# Designing a minibinder for a Flavobacterium phosphohistidine phosphatase

How can one small protein satisfy charged groups, exposed backbone and greasy rings at once? This site on a Flavobacterium phosphohistidine phosphatase presents all three. Covering nonpolar surface is usually favorable, but polar groups stripped of water need new partners.

Target sequence: MKFKLSLIRHAKSSWEFPLDDRLRPLNERGIANAEKMRIALIREQCIPQKVYTSPAVRARTTAKIIMENQEASFPILEIAEELYTFEANNLERFVKKMNPKFSSVFLFGHNNAITDFVNKFGDLFIPNVPTAGWVTIEFEAESWAAITKGKTIRFITPSAL

Starting binder, 79 residues: LEKKKYTEEEKKALEEFRKLVFKEAKEAKKQGKELSEKQLNKLYKAAEELIKKMTKEELENEDGDGDPKDVVEFLYDDY

A model of the two together, with the target as the first chain:
């Protein structure tokens, strides 16, 4: 079976106010870049079956902006506490528990979890996934639990648009 | 997709540098702030050492050349 995993790092956040990390909002640049990525997602004609996001405000807001035009996909957005992680091992654990009925999934999360994950499971070395950066890895496996090494088929960043 | 080749030593150096950036960013997060000037200067020095180990082509990011400030800014982001 083919599984497609899209990992999107949250867009740039604001440090204007002394908030808890989970509550830091996007800054103006982050909002603009997330909107560029929304347009890029439409151009790519990529329609996920499921979307998960970290509970962090910056990740949830990035997900809402980028996924705005996925009206058929609106009810599929789920907040997952486990995606509030900066470690690839925790991200791997979450990915391997995903329901195999969803073969096209978007995850919104954090570095270094995302960069380390895509270098472990993809076939393209990426020195860094920037904020609002989008990587897609395609796996040939029986389930998410059985994934090993996949093919990196997409890496799109706001600066490249 | 472009496939840029890195040696195993270069991959390790890039990964160690990114981990250093993350460590400094985590410390700034404890104070609710972006990286301080002192932290940035520390990272710029580390980027200079990384640049000495790599070719010009390996040092280029999507938007620039091997300038230490560009390397740090491209790898740094808010966590």

All structures and binding outcomes here come from computation, and none has been measured.

## 1. E34D, D63G, D77I

What happens when the binder's loops take E34D, D63G and D77I together? Predicted binding is reduced. The original acids meet the target's W15, S159 and T131, respectively. Glycine has no side chain to hydrogen-bond with S159, but the variant cannot be placed reliably, and no single substitution can be blamed.

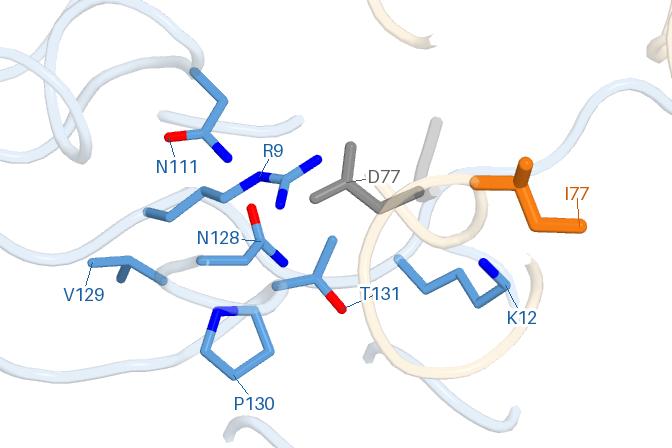
D77I is overlaid on the earlier pose near target R9, K12 and T131, with the old side chain gray, the new one orange and target residues blue. Throughout, dashed lines are the polar contacts of just the one model drawn; the discussion ignores those that don't recur across predictions.

## 2. Y6E

Can Y6E put an acid in the binder's opening loop? This variant ranks lower than the start. Tyrosine lies against target F125. The new pose is uncertain, but a charged carboxylate is probably a poor partner for that nonpolar ring.

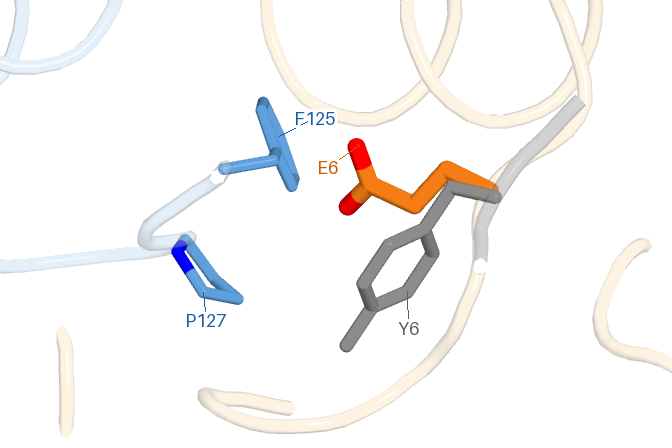
Y6E is overlaid on the earlier pose beside target F125 and P127.

## 3. Y6F, E34K

What if Y6F keeps the ring while E34K reverses a loop charge? The pair is expected to hurt. Phenylalanine could in principle still cover target F125, so the cost may lie in the missing hydroxyl or in lysine near target W15. No dependable structure settles the matter.

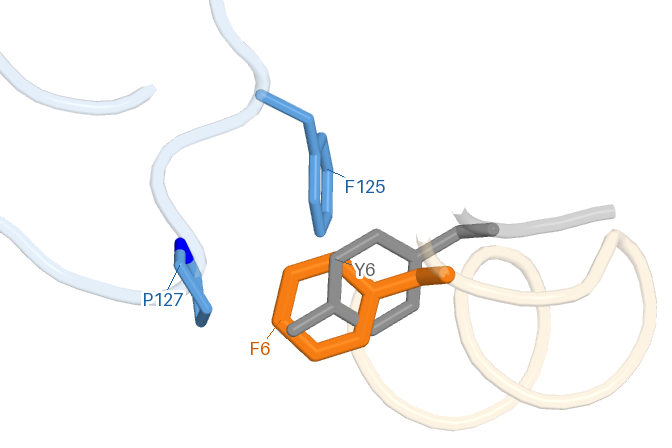
Y6F is shown with target F125 and P127.

## 4. Y6E, K29R, E34L

How does Y6E fare alongside K29R in helix 1 and E34L in the following loop? It again ranks below the start. Binder K29 rests on target W15 and pairs with D21, close to the positive R24 and R58. Arginine may fit there less easily, though its placement is unresolved and Y6E alone could explain the loss.

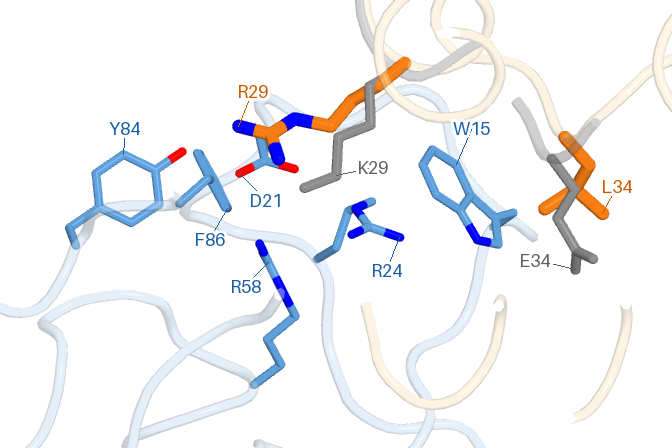
K29R and E34L are overlaid on the earlier pose near target W15, D21, R24 and R58.

## 5. R18L, E62Q

Do helices 1 and 3 benefit from shedding charges through R18L and E62Q? No, predicted binding falls. Binder R18 forms a salt bridge with target D116 and hydrogen-bonds to N112 and the P127 backbone. Leucine can do none of this. Since binder E62 has no persistent contact, R18L is the likelier cause, although the new pose is unclear.

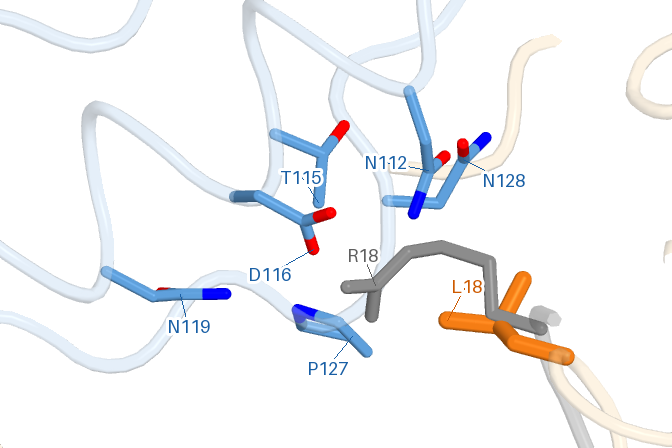
R18L is shown among target N112, D116 and P127.

## 6. D77N, D78P

What follows from neutralizing two acids in the binder's tail with D77N and D78P? Predicted binding is about unchanged. Position 77 leaves target T131, and proline gives up hydrogen bonds to R9 and S13. The binder shifts, losing its K3 salt bridge to target D123 while its K26 gains one to E87. These exchanges may cancel, and the start remains the best design so far.

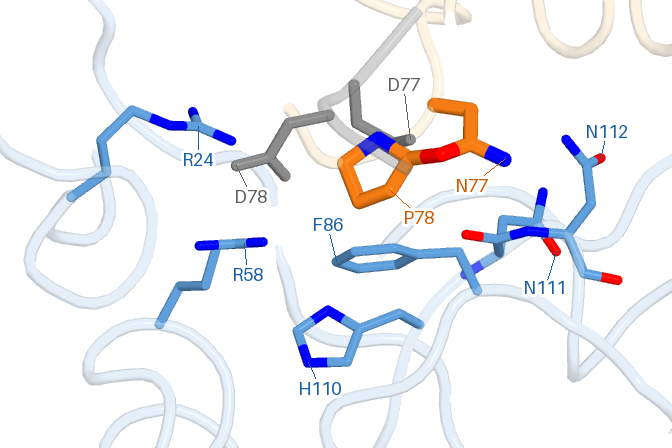
D77N and D78P appear near target F86, H110 and N111, with the old binder overlaid on the new pose.

## 7. L1M, E34T, D78S

Would the loop substitutions L1M, E34T and D78S help? Together they rank lower. In the start, these positions touch target L124 and T152, W15, and R9 and S13, respectively. With separate patches altered and no trustworthy pose, the cause stays open.

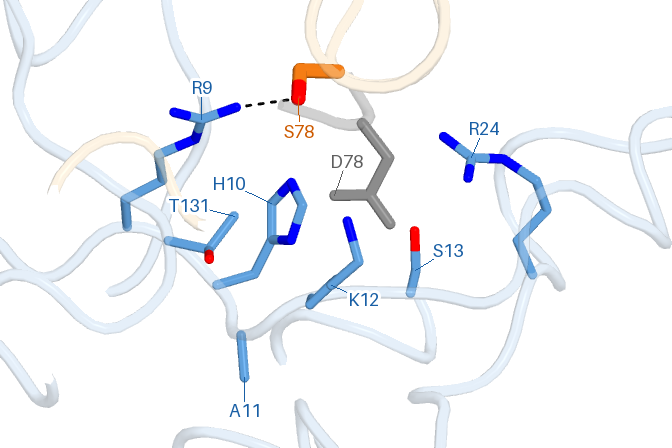
D78S is shown near target R9, K12 and S13.

## 8. L75F

What does L75F, an aromatic ring in helix 4, do? Predicted binding is greatly improved. Leucine touches only target N128, whereas phenylalanine also reaches P127. Aromatic faces pack well against proline rings, which plausibly explains the gain. Binder D78 also picks up a hydrogen bond to target W15. L75F is carried forward in the best design so far.

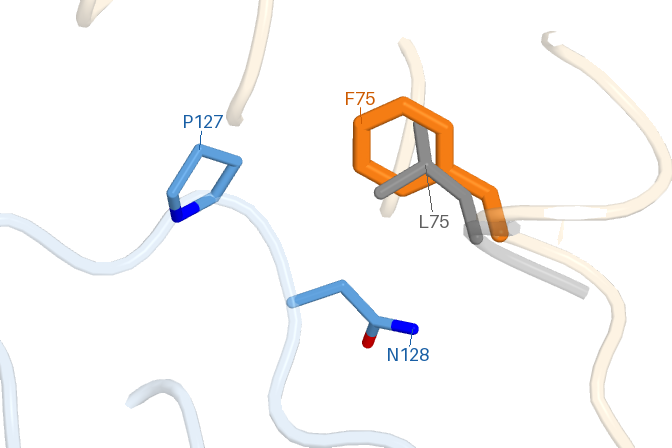
L75F is shown beside target P127 and N128.

## 9. D77L

With F75 in place, can D77L make the tail more hydrophobic? The variant ranks far lower. In the best design so far, binder D77 forms a salt bridge with target K12 and hydrogen-bonds to T131, while its backbone bonds to R9. Leucine's position is uncertain, but it offers neither charge nor side-chain hydrogen bonds, so this patch appears to prefer a polar partner.

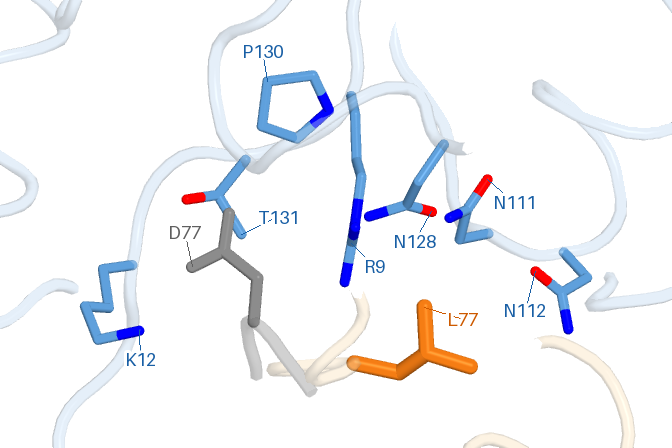
D77L is overlaid on the earlier pose near target R9, K12 and T131.

## 10. E15W, G32V, Y79H

What about E15W in helix 1, G32V in the next loop and Y79H at the tail's end? These are expected to hurt badly. Binder E15 lies on target F125, G32 grazes W15, and Y79 meets N111 and R58. Added bulk or lost glycine flexibility could be responsible, but no reliable pose shows which.

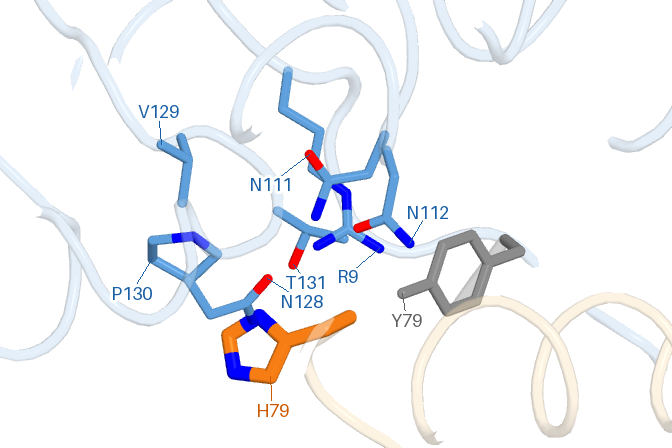
Y79H is overlaid on the earlier pose near target R9, N111 and N112.

## 11. L14V, F74I, D77M

How do L14V and F74I, two smaller helical side chains, combine with D77M? Predicted binding drops sharply. Valine keeps target P127 but loses F125, position 74 loses its backbone hydrogen bond to N128, and methionine abandons K12 and T131. The binder also shifts. The damage may be shared, though D77L already suggests that a nonpolar residue at 77 is costly.

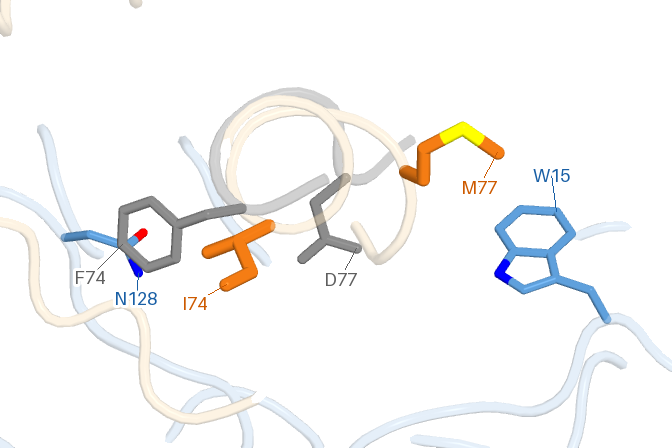
D77M and F74I appear with target W15 and N128, with the old binder overlaid on the new pose.

## 12. R18I, G32R, F75I

Can two helices take isoleucine, through R18I and F75I, while a loop takes G32R? This combination ranks far below the best design so far. Its geometry is unsettled, but isoleucine can reproduce neither arginine's salt bridge to target D116 nor phenylalanine's flat face against P127. Either loss could matter, as could G32R.

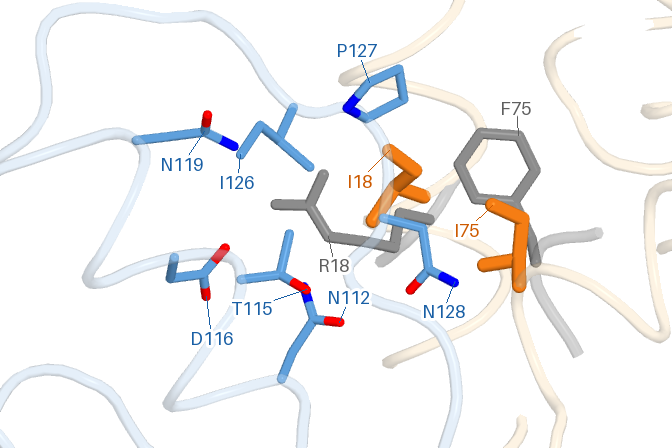
R18I and F75I are shown with target D116, P127 and N128.

## 13. K3I, F22Y, D78S

What comes of K3I and D78S near the chain's ends, plus F22Y in helix 1? The ranking hardly moves. Isoleucine keeps target L124 but loses the D123 salt bridge, while tyrosine adds a hydrogen bond to E87. Residue 78 still bonds to target S13 and W15 but no longer pairs with R24. Gains may offset losses, and none of these substitutions is kept.

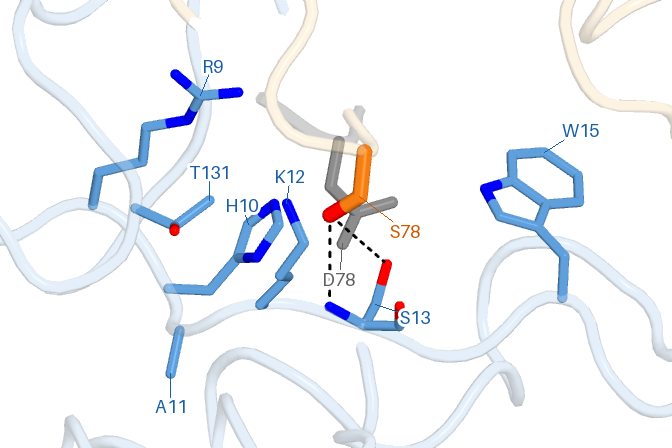
D78S is shown beside target K12, S13 and W15.

## 14. Y6M, D78Q, Y79D

Suppose D78Q and Y79D move a tail charge along by one residue, and Y6M joins them: what then? Predicted binding is much reduced. The binder loses the rings that cover target F125, P127 and N111, along with the acid paired with R24. Without a credible pose, these possible costs cannot be separated.

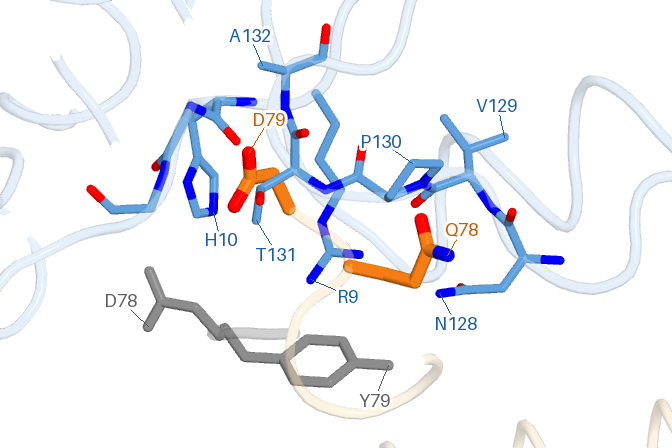
D78Q and Y79D are overlaid on the earlier pose near target R9, K12 and T131.

## 15. E10G, K26M

Does removing two charges from helix 1 with E10G and K26M matter? Yes, the pair is expected to help. Neither original residue holds a lasting target contact, nor does glycine, and methionine only brushes target F86. Binder Y79 gains a hydrogen bond to target N112, but the contacts explain little here. Both substitutions join L75F in the best design so far.

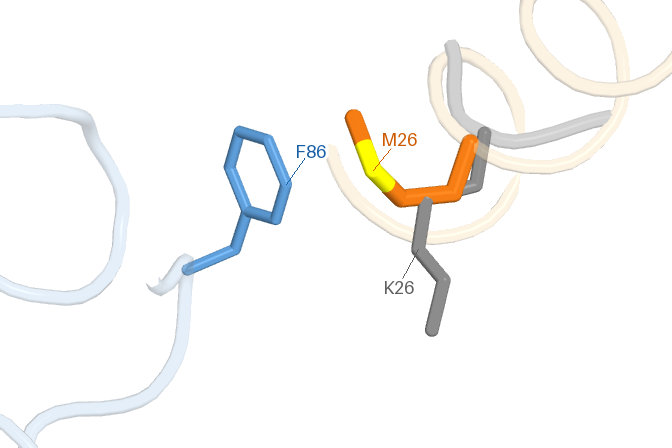
K26M is shown beside target F86.

## 16. K3R, L14I, E62L

What do K3R in the opening loop, L14I in helix 1 and E62L in helix 3 bring? Predicted binding is improved, and all three are kept. Arginine retains the salt bridge to target D123 and adds hydrogen bonds to the backbones of D123 and T152. Isoleucine preserves packing against target F125 and P127, while leucine replaces an acid beside P127. Arginine's extra donors and a better nonpolar match may both contribute, but neither is tested alone.

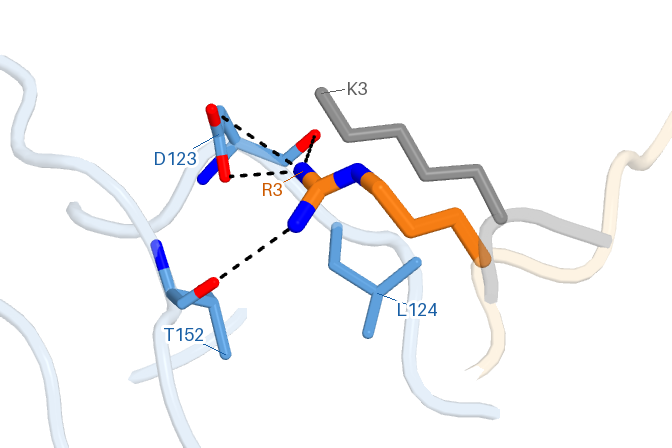
K3R is shown with target D123, L124 and T152.

## What this target wants

The best design overall carries K3R, E10G, L14I, K26M, E62L and L75F, and its predicted binding ranks far above the start's.

Final sequence: LERKKYTEEGKKAIEEFRKLVFKEAMEAKKQGKELSEKQLNKLYKAAEELIKKMTKEELENLDGDGDPKDVVEFFYDDY

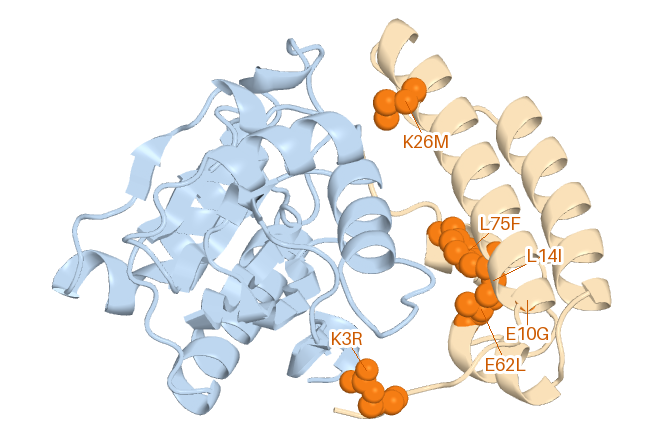
The final complex shows the target in pale blue and the binder in pale orange, with side chains that differ from the start as orange spheres.

The predictions favor nonpolar cover over the target's loop from L124 to N128. The clearest preference is phenylalanine at binder position 75, with L1, Y6, I14, L62 and F74 also lining that loop. Elsewhere, binder F22 covers target F86, and K29 and E34 lie against W15.

Around this packing, they favor matched polar partners: binder R18 for target D116, R3 for D123 and nearby backbone, D77 for K12 and T131, and D78 for S13, W15 and R24. Position 78 tolerates change in some combinations.

They disfavor glutamate at binder position 6 and leucine at 77, each tested alone. Other nonpolar replacements at 77 or 18, and changes at 34 or 79, also deserve caution, though that evidence comes only from combined substitutions.